# Side-chain replacements in a minibinder against a 2H phosphoesterase

The target was the Swiss Army Knife 2H phosphoesterase domain-containing protein from Cyanobacteriota.

Target sequence: MISYSLQITSKLMLLAKGILKYYPLEGESNNIGWLILECDRDLGLYYSWFVQRQLGLRLQHPRLGSHITVVRGEVVENILRWSAYPSRVINFYYSNEIKTNGRYWWLNVYAPCLMSIRQELGLEVKPEYDFHVTIGVWV

Starting binder sequence: MITLKVTFQGKELSIEVPENMSEAEEIAFYKSQKLGKKYDLSFEETEELNELFFKRLFEAAEKLKEQ

Folding the sequences together gives this model.
């Protein structure tokens, strides 16, 4: 696996906002969660364009657009709190340092409110791959 | 380790976190909850405190890069 970092101008932490979207619980026990924070669609497009301009790589955009995965495929212990914050606006910080493993390209995200939401659901406060917004996939 | 200091509701509070940003974020979250319980802060006040520590973390990280 090859890991690279790419900066636009200078390294910055940027404030943005997104909107929570809970999908219906799944699985035989109705306890498998999928929760995202929907972000401005142009966030991912801007950084994907920068990758194309700087490196000539055309990235495939995420199917759901620019988003942060809060819960995906995890067993939710406190299902009574599922959908507690429908369409809530959440602030988050992201780094403009573009990260990659060669195939996936992303920005690191720091989101105290998302950690609180995960804890409320009975999950570890950070997901396995940490919070991030995928800007594209190279195929 | 990095020492993060904030002033919150007239109190000067500090925590120590590792230099790794992801670990520091998680540790600051838990330490803010501990301080919230100590000072009987609401859920929202505890989140505000954690965001202040997080801002200080980024400021500290940026200064280290300038050296």
């Amino acid at each position: 696996m090859i890991s690279y970092s790419l900066q636009i101008t200078s390294k910055l932490m940027l404030l943005a906002k997104g909107i929570l979207k809970y999908y219906p619980l799944e699985g035989e026990s109705n306890n498998i969660g999928w929760l995202i924070l929907e972000c401005d669609r142009d966030l991912g497009l801007y950084y994907s364009w920068f990758v194309q301009r700087q490196l000539g790589l055309r990235l495939q955009h995420p199917r759901l657009g620019s988003h942060i995965t809060v819960v995906r495929g995890e067993v939710v212990e406190n299902i009574l709190r599922w959908s507690a914050y429908p369409s809530r606006v959440i602030n988050f910080y992201y780094s403009n340092e573009i990260k990659t493993n060669g195939r996936y390209w992303w920005l690191n995200v720091y989101a105290p409110c998302l950690m609180s939401i995960r804890q409320e659901l009975g999950l570890e406060v950070k997901p396995e791959y940490d919070f991030h917004v995928t800007i594209g996939v190279w195929v | 380790m990095i020492t993060l200091k904030v002033t919150f509701q007239g109190k000067e509070l500090s925590i120590e976190v590792p230099e790794n940003m992801s670990e520091a974020e998680e540790i600051a979250f838990y330490k803010s909850q501990k301080l919230g319980k100590k000072y009987d802060l609401s859920f929202e006040e505890t989140e505000e405190l954690n965001e202040l520590f997080f801002k200080r973390l980024f400021e500290a990280a940026e200064k280290l890069k300038e050296q």

All structures and binding effects were computed rather than measured, and would need experimental confirmation.

## Design 1: F58Y

F58Y was a predicted loss for binding relative to the starting design, the first baseline. In binder helix 2, F58 had rested against target M13, Y93 and Y110. The variant could not be placed reliably on the target, so its contacts were unknown, but the added hydroxyl may have suited this largely nonpolar patch poorly. F58 was kept.

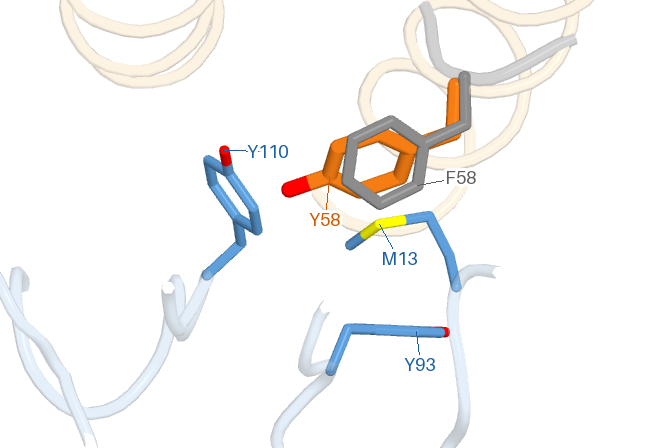
F58Y laid onto the earlier design's pose near target M13, Y93 and Y110, with the old side chain gray, the new one orange and target residues blue. Dashes in these pictures mark polar contacts in a single prediction; the text goes by what most predictions agree on, which may be fewer bonds.

## Design 2: K65D

The K65D variant was modelled to bind about as well as the baseline. In helix 2, binder K65 had lain against target K11, bringing like charges together. Aspartate kept the contact and reversed the charge, yet this apparently favorable change brought no benefit and was not adopted.

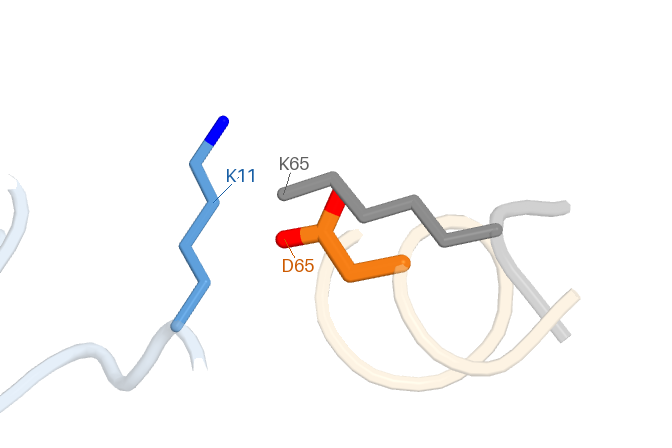
K65D beside target K11.

## Design 3: E25S/E62N

In the computational screen, E25S/E62N was predicted to strengthen binding. In helix 1, binder E25 had formed a salt bridge with target K126, hydrogen-bonded to the A111 backbone and touched Y110 and M115, but it also sat near the negative D130. Serine avoided that like-charge pairing while touching target Y110 and hydrogen-bonding to K126.

In helix 2, binder E62 had only grazed target K11, whereas N62 lay against target M13 and hydrogen-bonded to its backbone. Binder F54 also exchanged target Y93 for M115. Either charge relief or the new backbone bond could have helped, and this design did not separate them. Both replacements entered the baseline.

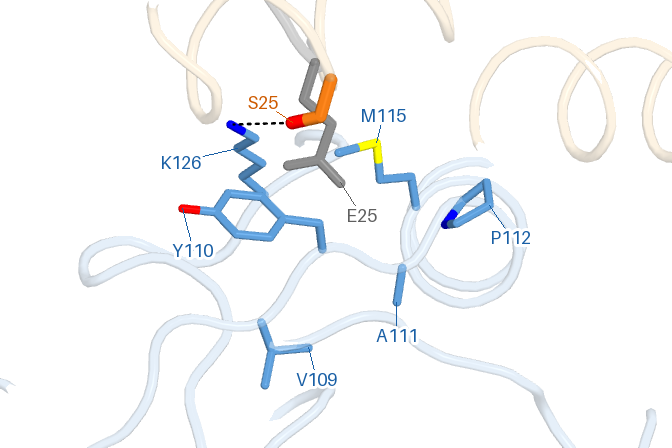
E25S among target V109, Y110, A111, P112, M115 and K126.

## Design 4: Q33T

The Q33T variant was expected to show weaker binding than the baseline. Binder Q33, in helix 1, had hydrogen-bonded to target Q119, while threonine made no persistent contact. Although polar, it was probably too short to span the gap. Q33 was retained.

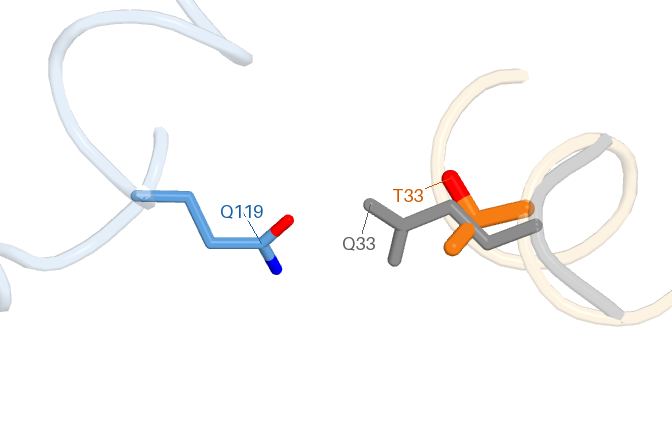
Q33T near target Q119.

## Design 5: S22L/E26W

When S22L/E26W was introduced into helix 1, predicted binding weakened sharply. Binder S22 had hydrogen-bonded to target K126 and D130, and binder E26 had leaned on target V125. No dependable binding arrangement emerged for the variant. Loss of the serine hydroxyl or crowding by the larger side chains could have been responsible, but neither replacement was tested alone. Both were discarded.

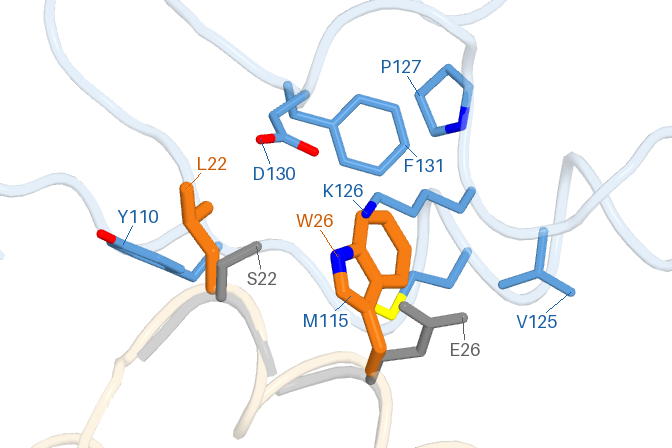
S22L/E26W with target Y110, M115, V125, K126, P127, D130 and F131.

## Design 6: N50S

In silico, N50S raised the predicted affinity for the target. Both side chains at this helix 2 position only brushed target P112. Elsewhere, binder E26 gained a salt bridge with target K126, binder F29 reached target P112, and binder S25 lost its hydrogen bond to target K126. The smaller residue may have let the helices settle differently, an indirect effect. N50S was carried forward.

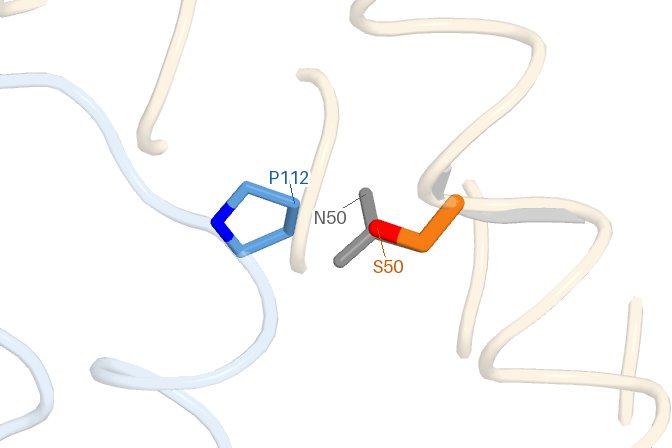
N50S beside target P112.

## Design 7: E23A

E23A was computed to be neutral for binding. Binder E23, in helix 1, had no lasting contact with the target, and alanine scarcely reached target K126. The position appeared to contribute little to the interface, and the baseline was unchanged.

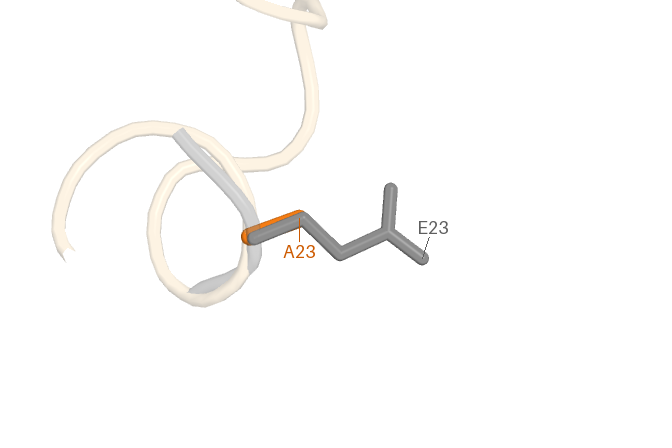
E23A, with no target residue close enough to be drawn.

## Design 8: F54M

The F54M variant was modelled to bind less well than the baseline. In helix 2, binder F54 had sat against target Y110 and P112. Methionine kept P112 but touched Y93 instead of Y110. A flexible chain probably covered this surface less effectively than a flat, rigid ring, and F54 stayed.

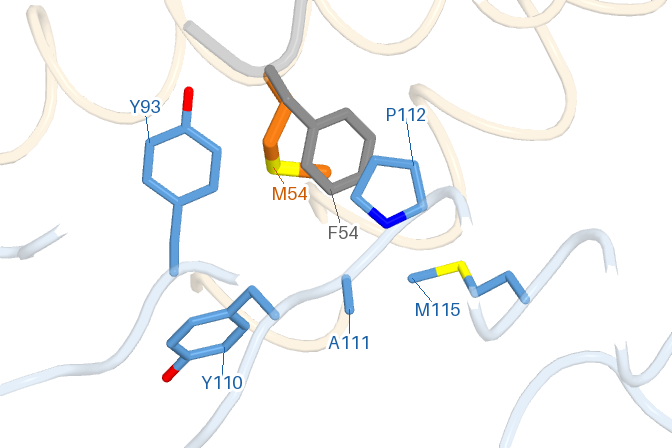
F54M among target Y93, Y110, A111, P112 and M115.

## Design 9: Q33S

The screen predicted that Q33S would weaken binding greatly. Like threonine, serine lost the hydrogen bond to target Q119 and found no stable substitute. This supported a need for glutamine's reach, although the contacts did not explain why serine carried the larger penalty. The replacement was rejected.

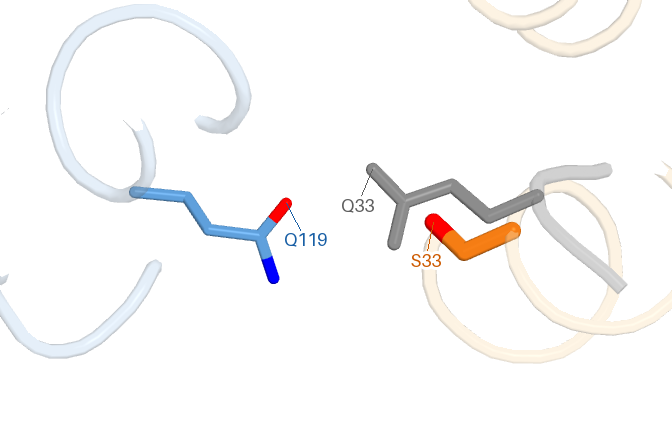
Q33S near target Q119.

## Design 10: F58Y

The F58Y variant, now built on the E25S/N50S/E62N baseline, was expected to show weaker binding. Tyrosine kept the contacts with target M13 and Y93 but lost Y110, and binder K65 lost a hydrogen bond to the target K11 backbone. Accommodating the hydroxyl may have shifted the ring and the end of helix 2. F58 again remained.

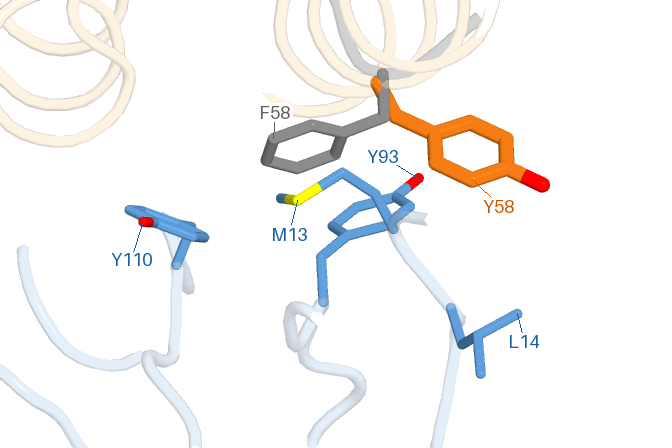
F58Y with target M13, L14, Y93 and Y110.

## Design 11: F29Y

With F29Y introduced into helix 1, predicted binding weakened. Binder F29 had nestled among target P112, M115, S116, Q119 and V125. Tyrosine kept most of this packing and hydrogen-bonded to Q119, while binder M21 gained contact with target M13. The contacts alone did not explain the loss, though the new bond may not have repaid the cost of removing water from the hydroxyl. F29 was kept.

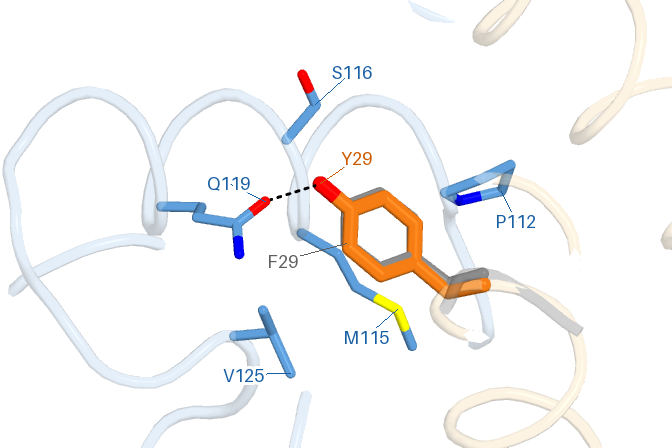
F29Y among target P112, M115, S116, Q119 and V125.

## Design 12: N62E

In silico, N62E lowered the expected affinity. Restoring the original glutamate preserved the hydrogen bond to the target M13 backbone but gave up asparagine's packing against L12 and M13. Binder S25 also lost contact with target Y110, and binder K65 lost its bond to the target K11 backbone. This reversal showed that N62 mattered individually in this background, perhaps because a shorter, neutral amide fitted the target loop more closely. N62 was retained.

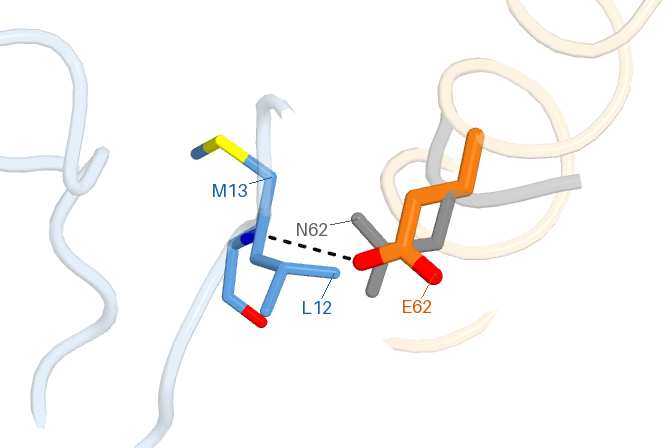
N62E beside target L12 and M13.

## Design 13: F58V

F58V was a predicted gain for binding. Valine kept the contacts with target M13 and Y93 and gave up Y110, while binder M21 came into contact with target M13. Tyrosine had also lost Y110, so that contact alone did not decide the outcome. A compact nonpolar side chain may have allowed a closer fit around target M13. V58 joined the baseline.

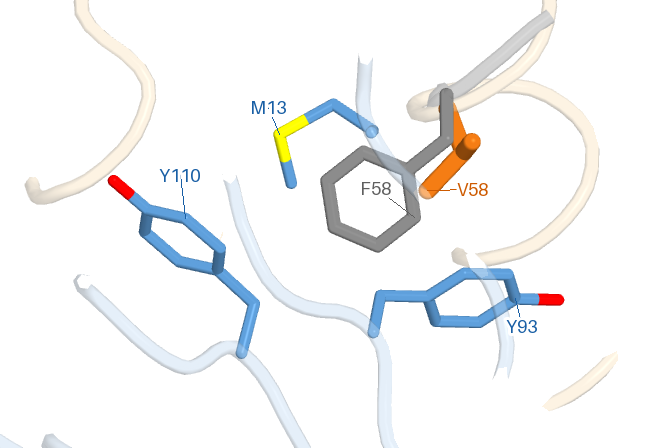
F58V with target M13, Y93 and Y110.

## Design 14: E47N

The E47N variant was modelled to bind better than the baseline. In helix 2, binder E47 had hydrogen-bonded to target S116 while lying near the negative E120. Asparagine kept the bond without the charge, and binder E51 gained contact with target C113. Relief of repulsion was a plausible cause, and E47N was adopted.

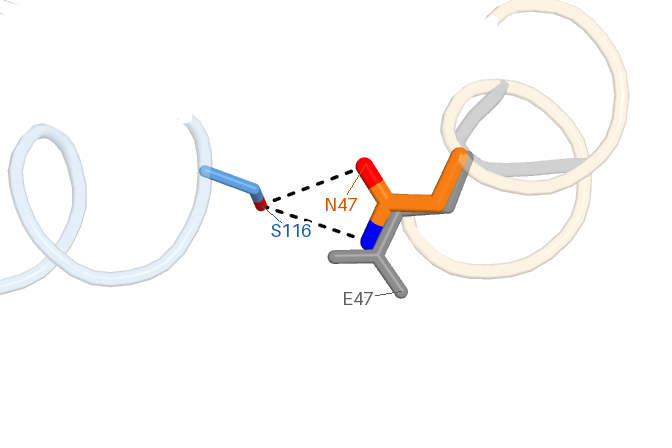
E47N beside target S116.

## Design 15: V58L

In the screen, V58L was predicted to weaken binding severely. Binder V58 had fitted against target M13 and Y93, whereas the leucine variant could not be positioned with confidence. Leucine is longer and branches farther from the backbone, which may have spoiled the fit. Size alone was an unlikely explanation, since earlier baselines had accommodated phenylalanine. V58 stayed.

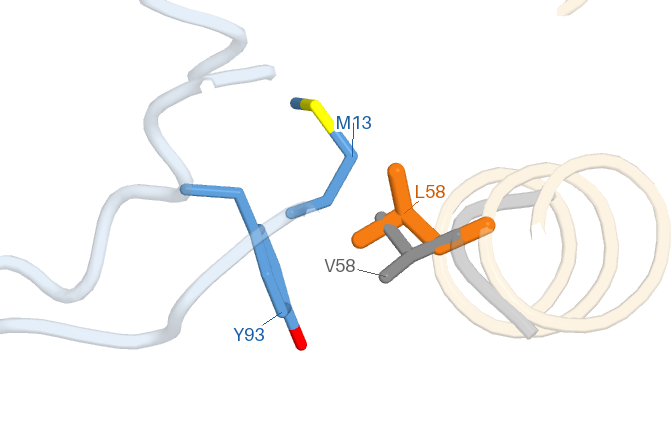
V58L with target M13 and Y93.

## Design 16: F29G

The F29G variant was expected to show far weaker binding than the baseline. Glycine removed the ring that had covered target M115, S116, Q119 and V125, and no reliable complex was obtained. The replacement probably left a gap in the interface and may also have loosened helix 1, as glycine favors helices poorly. It was discarded.

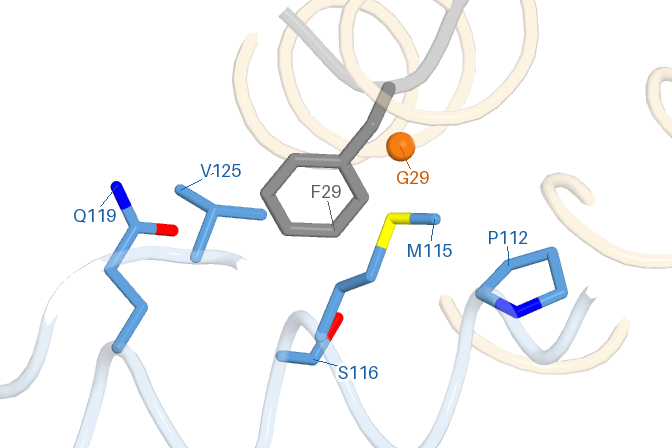
F29G among target P112, M115, S116, Q119 and V125.

## Design 17: K65N

When K65N was introduced, predicted binding improved. Both lysine and asparagine lay against target K11, so the contacts did not explain the gain. Removing the positive charge seemed insufficient, because aspartate had made no difference in the starting background. A short, neutral amide may have suited the site better, or the intervening replacements may have changed its setting. K65N was kept.

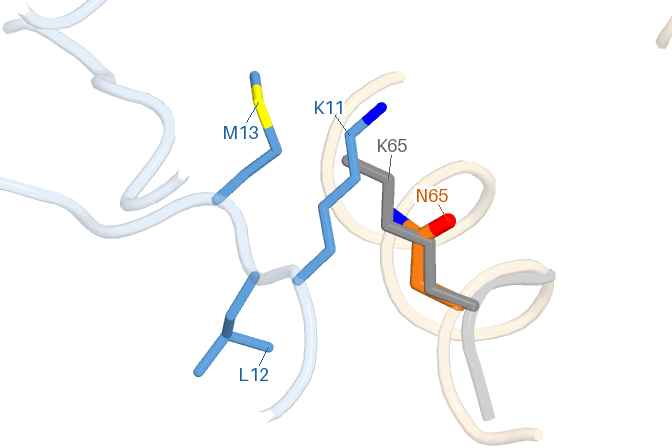
K65N near target K11, L12 and M13.

## Final design

The best design was design 17, which carried E25S/E47N/N50S/F58V/E62N/K65N. It was predicted to bind far better than the starting binder, and its interface was modelled with confidence.

Final binder sequence: MITLKVTFQGKELSIEVPENMSEASEIAFYKSQKLGKKYDLSFEETNELSELFFKRLVEAANKLNEQ

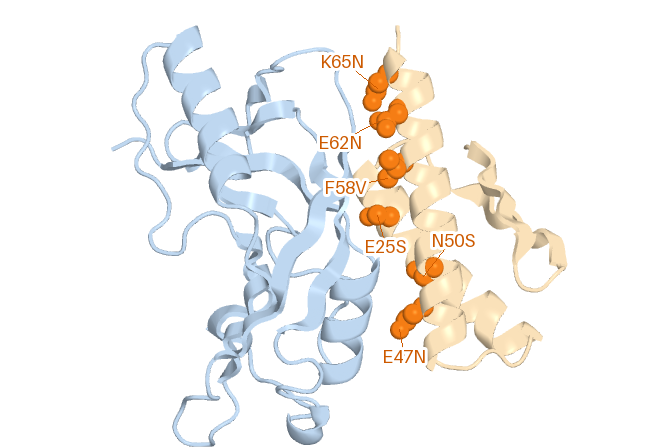
The final complex, with the target pale blue, the binder pale orange and the side chains that differ from the start as orange spheres.

## What the target wants from a binder

The predictions favored a nonpolar core of well-matched shapes. Binder F29 covered target P112, M115, S116, Q119 and V125, binder F54 met target Y110, P112 and M115, and binder V58 fitted against target M13 and Y93. Among the residues tried, phenylalanine was preferred at positions 29 and 54, and compact valine at 58. Binder M21, Y30, F43 and E51 added packing but were never varied.

Around this core, the predictions favored neutral polar side chains of suitable length: glutamine at 33 to reach target Q119, and asparagine at 47, 62 and 65 to meet target S116, the M13 backbone and K11, respectively. Serine was favored at 50, probably indirectly. Binder S22 and S25 hydrogen-bonded to target K126, and S22 also to D130, although neither position was changed alone.

The predictions disfavored tyrosine at binder positions 29 and 58, glycine at 29, methionine at 54, leucine at 58, short side chains at 33 and the bulky S22L/E26W pair. They also argued against glutamate at 47 and 62, where asparagine could hydrogen-bond to the same target residues without carrying a charge.